Substitutions in a nanobody against an SbsA Ig-like domain-containing protein

The target is the SbsA Ig-like domain-containing protein from Spirosoma telluris.

Target sequence, possibly a single domain: MIGMAPFENGAQSVSTSTSVVTLRFSQKMDTRYYSFGKGPLGIESMARVKRLLGFSEDAKSFSFELEVKPNQRCQLMIGSSFRNENGDRLKPYLIDFKTID

Starting nanobody, numbered sequentially along the chain: QVQLQESGGGLVQAGGSLTLSCAVSGLTLSDYNMGWFRQAPGKEREFVAAITYIGGRTYYTDSVKGRFTISRDNAKNTVFLQMNSLKPEDTAVYYCAADRSYSSDPRTIEENADYWGQGTQVTVSS

Predicted structure:
């Protein structure tokens, strides 16, 4: 996993108008597998995924639509069901950010 | 407060039908994957059926395919399990569960479920 857009992980001032997040991977992924879960702060802080947009044509990115509330700390665990074409599993990655009013 | 309340269980003869309901309060049903699980005495709880909140996809364990149908009514905040052609092997306590994770594998509902109901007994006599 190389990164994400449109904000950096750990951002403290994410707009509630932000709706689509894209994960970027360094390798082609197996498009049959994905998982997202709650983070250490539990279900109340789990970011709400409104829609799964899915993998890109080159299988190097995955997009999804968030619904976030103002002034909250939000978490989303990117799970190890994600894997490349060789079956190498993604190391779990915690998305953690805070929204503004 | 989140509550999941199963109902509709009971005694039925083999070949019969039952509809289970899971009334949900304290959460918005359309934001959760919902699943039905069952546990017979002395056995591990097993997956029966699931419906995802994104896309409304349904999944069933092999032994119930073609006989059971999971559905939901988001306006009534209720999940249903229609059970047809019941067999004695279907005898169990049936539980509904709610899970907010997003996964390509519906079995993750059991491992990740945040809320479980208290269960309703289904008994199928021969």
């Amino acid at each position: 996993m190389i990164g994400m857009a449109p904000f950096e992980n750990g951002a403290q001032s994410v707009s509630t108008s932000t709706s689509v997040v894209t994960l970027r991977f360094s390798q082609k992924m197996d498009t049959r597998y994905y998982s997202f879960g709650k983070g250490p702060l539990g279900i109340e802080s789990m970011a709400r995924v409104k829609r799964l947009l899915g993998f890109s044509e080159d299988a190097k990115s995955f997009s999804f639509e968030l619904e976030v509330k103002p002034n909250q700390r939000c978490q989303l665990m990117i799970g190890s069901s994600f894997r490349n074409e060789n079956g190498d599993r993604l190391k779990p990655y915690l998305i953690d950010f805070k929204t503004i009013d | 407060q989140v509550q999941l309340q199963e109902s509709g269980g009971g005694l039925v003869q083999a070949g019969g039908s039952l509809t289970l309901s899971c009334a949900v309060s304290g959460l918005t049903l359309s934001d959760y994957n919902m699943g039905w699980f069952r546990q017979a005495p002395g056995k591990e709880r097993e997956f029966v059926a699931a419906i995802t909140y994104i896309g409304g996809r349904t999944y069933y364990t092999d032994s119930v395919k073609g006989r059971f149908t999971i559905s939901r009514d988001n306006a009534k905040n209720t999940v249903f399990l229609q059970m047809n052609s019941l067999k004695p092997e279907d005898t169990a306590v049936y539980y509904c569960a709610a899970d907010r994770s997003y996964s390509s594998d519906p079995r993750t509902i059991e491992e990740n479920a945040d809320y479980w109901g208290q269960g309703t007994q289904v008994t199928v006599s021969s």

Every structure and outcome here is a computed prediction, and none has been measured.

The first candidate carries R100T, in the binder's CDR3 loop. What this substitution produces is essentially unaltered predicted binding. The binder cannot be placed reliably on the target with either Arg100 or Thr100, so trading a long, positive side chain for a small polar one does not seem enough. The starting nanobody remains the working design.

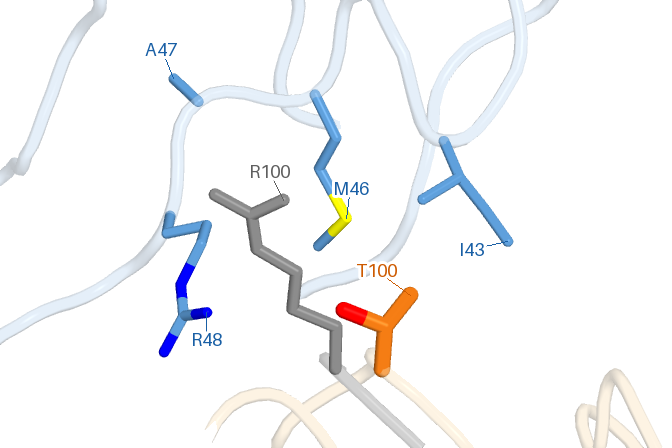
R100T is shown with the old side chain in gray, the new one in orange, and target Ile43, Met46, Ala47 and Arg48 in blue. These views use one predicted model apiece and draw its polar contacts as dashes; the text counts only contacts that most of the models share.

With S104K, also in CDR3, the binder is predicted to hold the target less tightly. Lysine adds length and positive charge, but neither version has a dependable pose, so contacts cannot explain the loss. Ser104 stays.

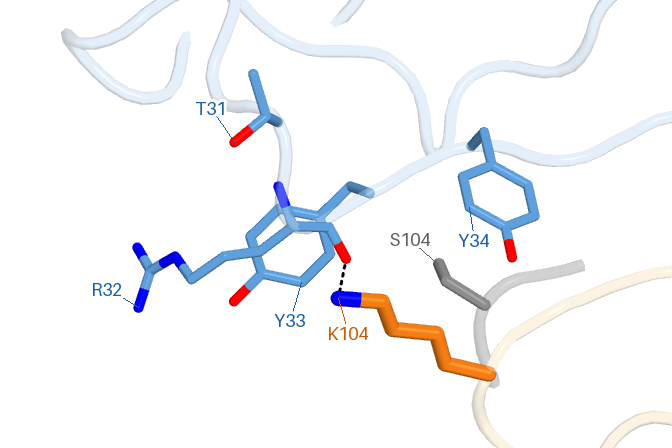
S104K is shown with target Thr31, Arg32, Tyr33 and Tyr34.

As a variant of the working design, R100E is expected to be about equally effective. Reversing the charge leaves the pose unresolved, just as removing it did, which suggests that charge alone is not the limitation here. The substitution is not kept.

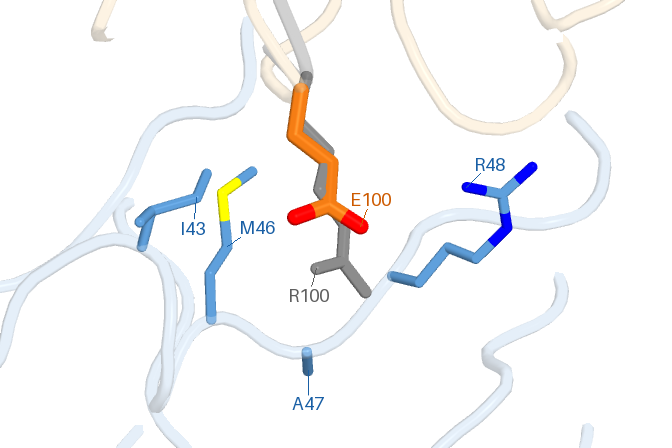
R100E is shown with target Ile43, Met46, Ala47 and Arg48.

The candidate pairing D31N in CDR1 with D114E in CDR3 is, by prediction, probably a worse binder. One substitution removes a negative charge and the other extends an acidic side chain. There is no reliable pose to interpret, and their effects cannot be separated. Both are dropped.

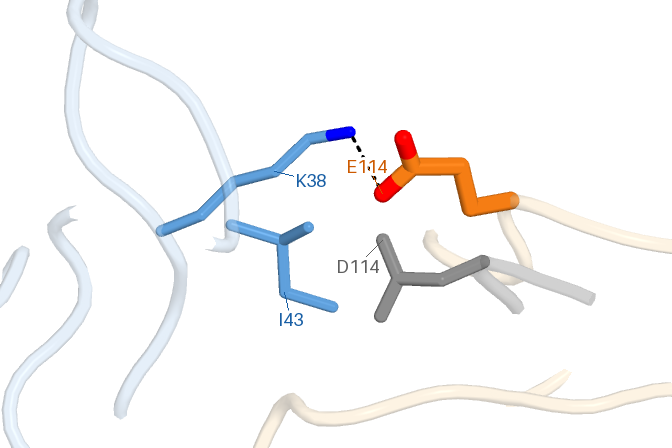
D114E is shown with target Lys38 and Ile43.

R100I in the binder, compared with the working design, produces tighter predicted binding. A credible pose now emerges, with Ile100 resting against target Ile43, Met46 and Arg48. The first two are hydrophobic, and arginine has a hydrocarbon stem beneath its charged tip. A nonpolar side chain plausibly suits this patch, which would explain why threonine and glutamate did not help. R100I enters the working design.

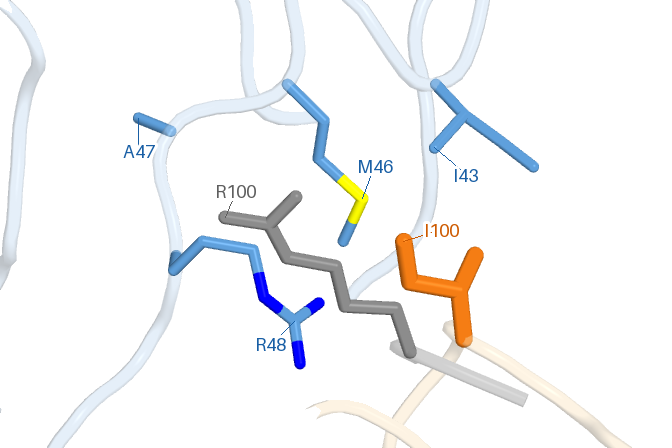
R100I is shown with target Ile43, Met46, Ala47 and Arg48.

What S103L and Y115V produce together in CDR3 is much weaker predicted binding. In the working design, Ser103 lies against target Ser35 and Tyr115 against target Ile43; this candidate has no settled pose. Leucine may fit poorly beside a polar serine, or valine may be too short to replace the ring. Neither is retained.

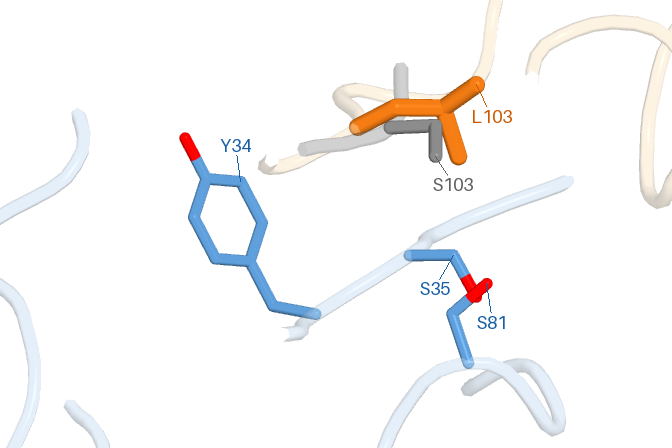
S103L is shown with target Tyr34, Ser35 and Ser81.

With D31W in CDR1, the modelled binder appears to bind about as tightly as before. Asp31 touches target Arg48 and hydrogen bonds to it through the binder's backbone. Trp31 lies against target Arg48 and Glu67 but lacks that bond, so the added surface may merely offset the loss. The working design keeps Asp31.

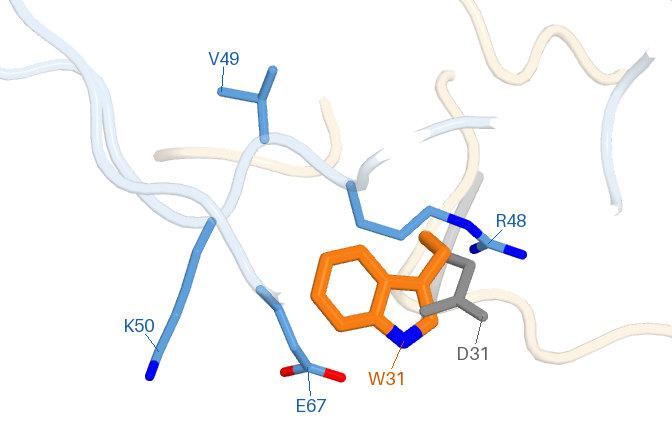
D31W is shown with target Arg48, Val49, Lys50 and Glu67.

As a variant of the working design, the candidate with Y32S in CDR1 and S103N in CDR3 is predicted to be a far weaker binder. Beforehand, Tyr32 only grazes target Ile43 and Arg48, while Ser103 meets target Ser35; afterward, the pose is uncertain. The tyrosine ring might support the binder's loops, but this pair cannot show which substitution is responsible. The candidate is set aside.

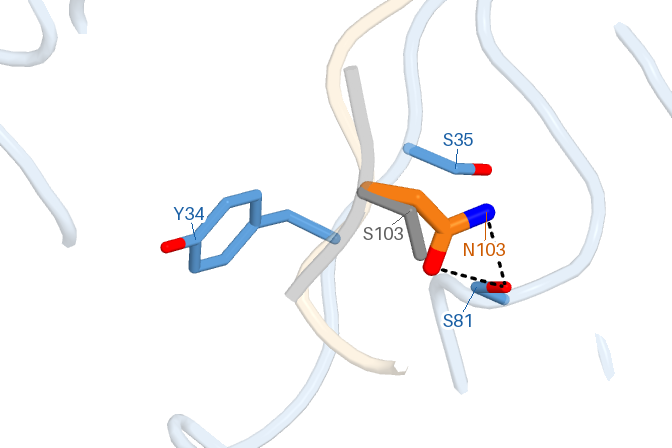
S103N is shown with target Tyr34, Ser35 and Ser81.

For S104A, the prediction is a probable loss of binding strength. The hydroxyl of binder Ser104 hydrogen bonds to the backbone of target Arg32 and Tyr34. The residue also nestles against target Tyr33 and Tyr34 and forms a backbone-to-backbone bond with the latter. Alanine removes only the hydroxyl, yet the pose becomes unreliable, suggesting that this group helps anchor CDR3. Ser104 is retained.

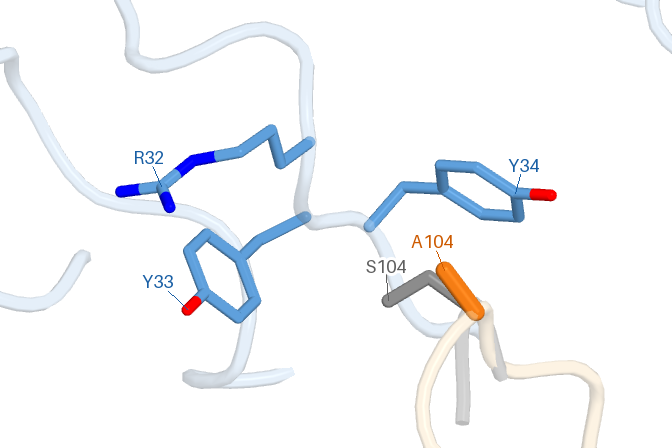
S104A is shown with target Arg32, Tyr33 and Tyr34.

Y53W in CDR2 with S104I in CDR3, compared with the working design, produces much looser predicted binding. Binder Tyr53 hydrogen bonds to target Arg48 and the backbone of target Val49. Tryptophan lacks its hydroxyl, and isoleucine likewise removes the one Ser104 offers to the target backbone. Either loss could explain why no convincing pose remains, and both substitutions are discarded.

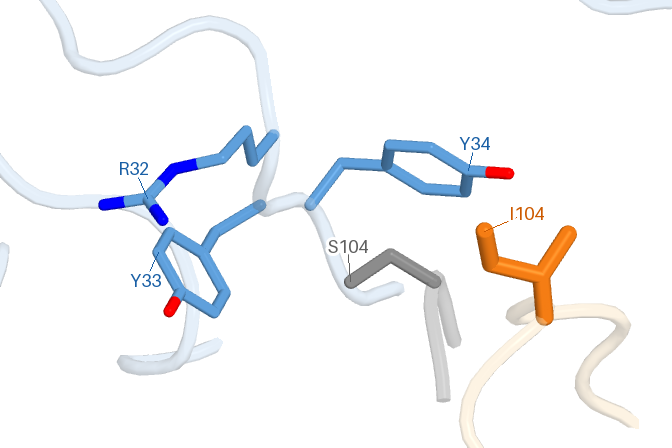
S104I, laid onto the earlier design's pose, is shown with target Arg32, Tyr33 and Tyr34.

What S104T produces is far weaker computed binding. Threonine keeps a hydroxyl and adds just a methyl group, but the binder no longer finds a clear placement. The fit against target Arg32, Tyr33 and Tyr34 may be too close for a branched side chain. Taken with the alanine and lysine results, this suggests a need for both small size and a hydroxyl, so serine stays.

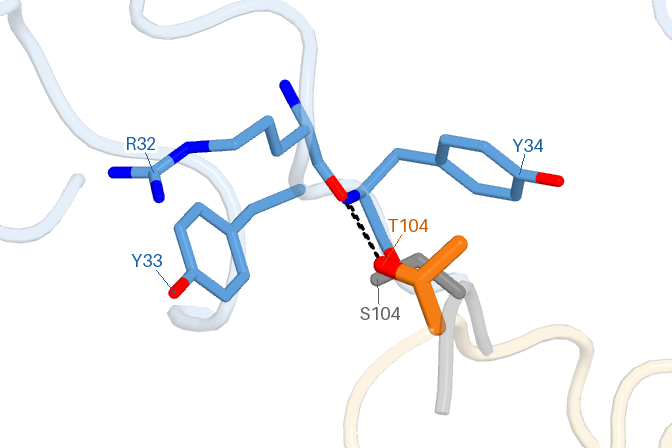
S104T is shown with target Arg32, Tyr33 and Tyr34.

With I100W and S101V in CDR3, the binder is expected to bind much less tightly. Ile100 covers target Ile43, Met46 and Arg48, and Ser101 brushes target Phe36 and Gly37, whereas their replacements cannot be positioned with confidence. Tryptophan may be too bulky for the patch, or valine may crowd the target loop. The working design is unchanged.

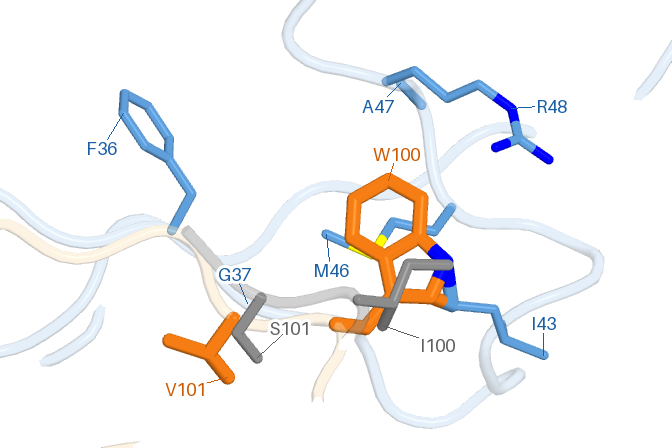
I100W and S101V are shown with target Phe36, Gly37, Ile43, Met46 and Arg48.

As a variant of the working design, the candidate with S101N and S103N is a far stronger binder in the prediction. Where Ser101 only skimmed the target, Asn101 sits against target Gly37 and hydrogen bonds to the backbone of target Lys38. Asn103 keeps the contact with target Ser35 and adds a hydrogen bond to target Ser81. The longer amides seem to reach partners that serine cannot, although binder Tyr115 loses its close fit against target Ile43.

Neither substitution can be credited alone. S103N also appeared in the poorly performing pair with Y32S, a reminder that a pair's outcome need not describe each member. Both asparagines join the working design.

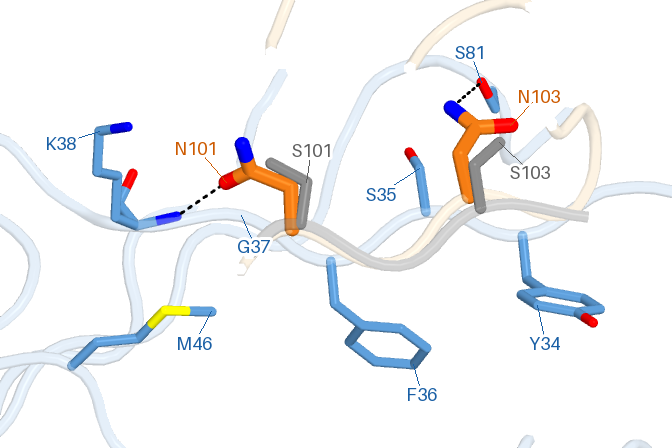
S101N and S103N are shown with target Ser35, Gly37, Lys38 and Ser81, among others.

D99A in CDR3 gives what is probably a worse binder, as modelled. Neither Asp99 nor Ala99 makes a consistent target contact, but binder Ile54 loses its packing against target Lys50. The effect therefore looks indirect, perhaps because aspartate helps hold the binding loops in shape. Asp99 stays.

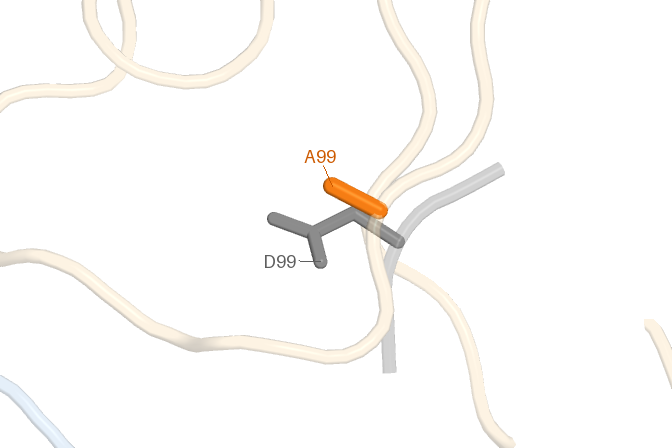
D99A is shown with no target residue close enough to draw.

D114N with Y115F in CDR3, compared with the working design, produces looser predicted binding. Asp114 forms a salt bridge with target Lys38 and touches target Ile43; neutral Asn114 keeps only the latter contact. Tyr115 lightly touches target Ile43, while Phe115 has no lasting contact. The missing salt bridge is a plausible cause, though the pair does not isolate it. Neither substitution is kept.

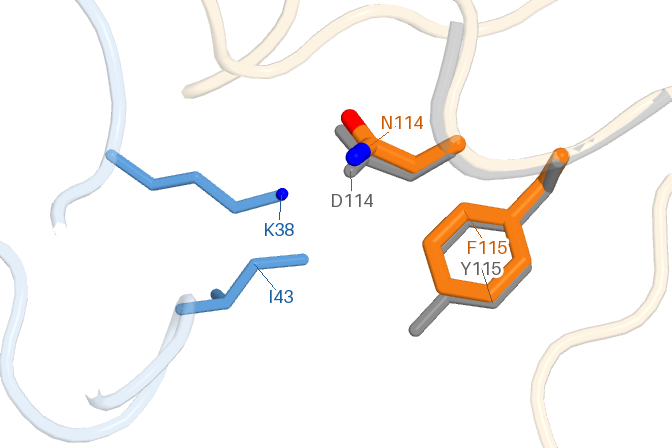
D114N and Y115F are shown with target Lys38 and Ile43.

What T52R in CDR2 produces is tighter predicted binding. Thr52 has no stable contact with the target, while the longer Arg52 just reaches target Tyr34. Arginine can interact favorably with aromatic rings, but so faint a contact does not fully explain the gain. T52R is carried forward.

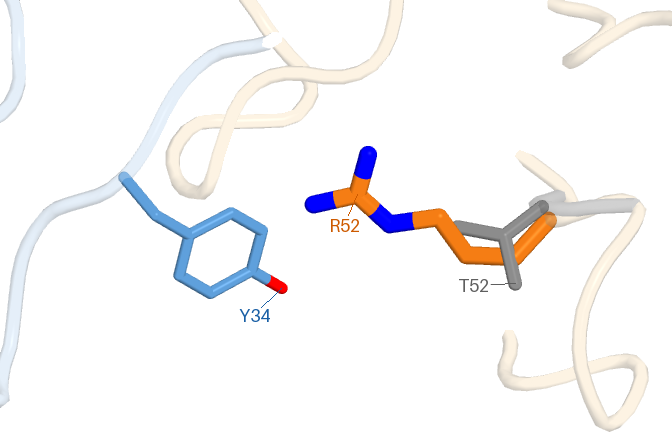
T52R is shown with target Tyr34.

The best design overall combines T52R, R100I, S101N and S103N. It has a confidently modelled interface and is predicted to bind far better than the starting nanobody.

Final sequence: QVQLQESGGGLVQAGGSLTLSCAVSGLTLSDYNMGWFRQAPGKEREFVAAIRYIGGRTYYTDSVKGRFTISRDNAKNTVFLQMNSLKPEDTAVYYCAADINYNSDPRTIEENADYWGQGTQVTVSS

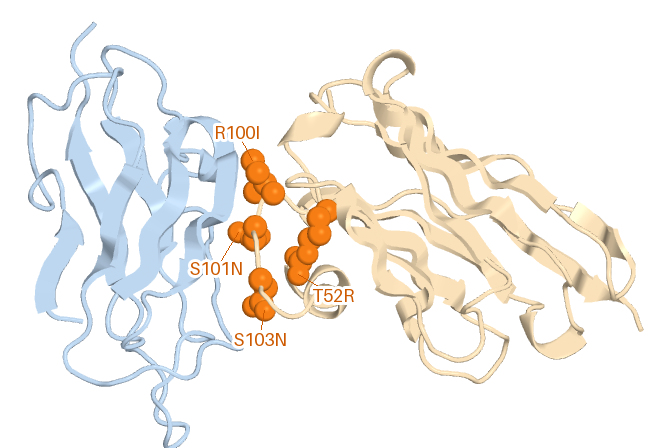
The final complex is shown with the target in pale blue, the binder in pale orange, and the side chains that differ from the start as orange spheres.

Against this target, the predictions favor an interface carried mainly by CDR3. Binder position 100 suits a medium-sized hydrophobic residue, isoleucine, against target Ile43, Met46 and Arg48. Asparagines together at 101 and 103 supply hydrogen bonds to the target's Lys38 backbone and Ser81, and position 104 favors serine beside the backbone of target Tyr34. Binder Tyr102, never varied, lies against target Tyr34, Phe36 and Leu52, while acidic Asp114 pairs with target Lys38.

Outside CDR3, the binder's Asp31 backbone and Tyr53 hydrogen bond to target Arg48, and its hydrophobic Ile54 covers target Val49, Lys50 and Arg51. The predictions also favor binder Arg52 and Asp99, despite little or no direct contact. They argue against replacing Ser104, even with threonine, and against the charged or polar residues tried at 100. Less certainly, because the evidence comes from pairs, they discourage tryptophan at 53 or 100, hydrophobic residues at 101 or 103, shrinking Tyr32 or Tyr115, and neutralizing Asp114.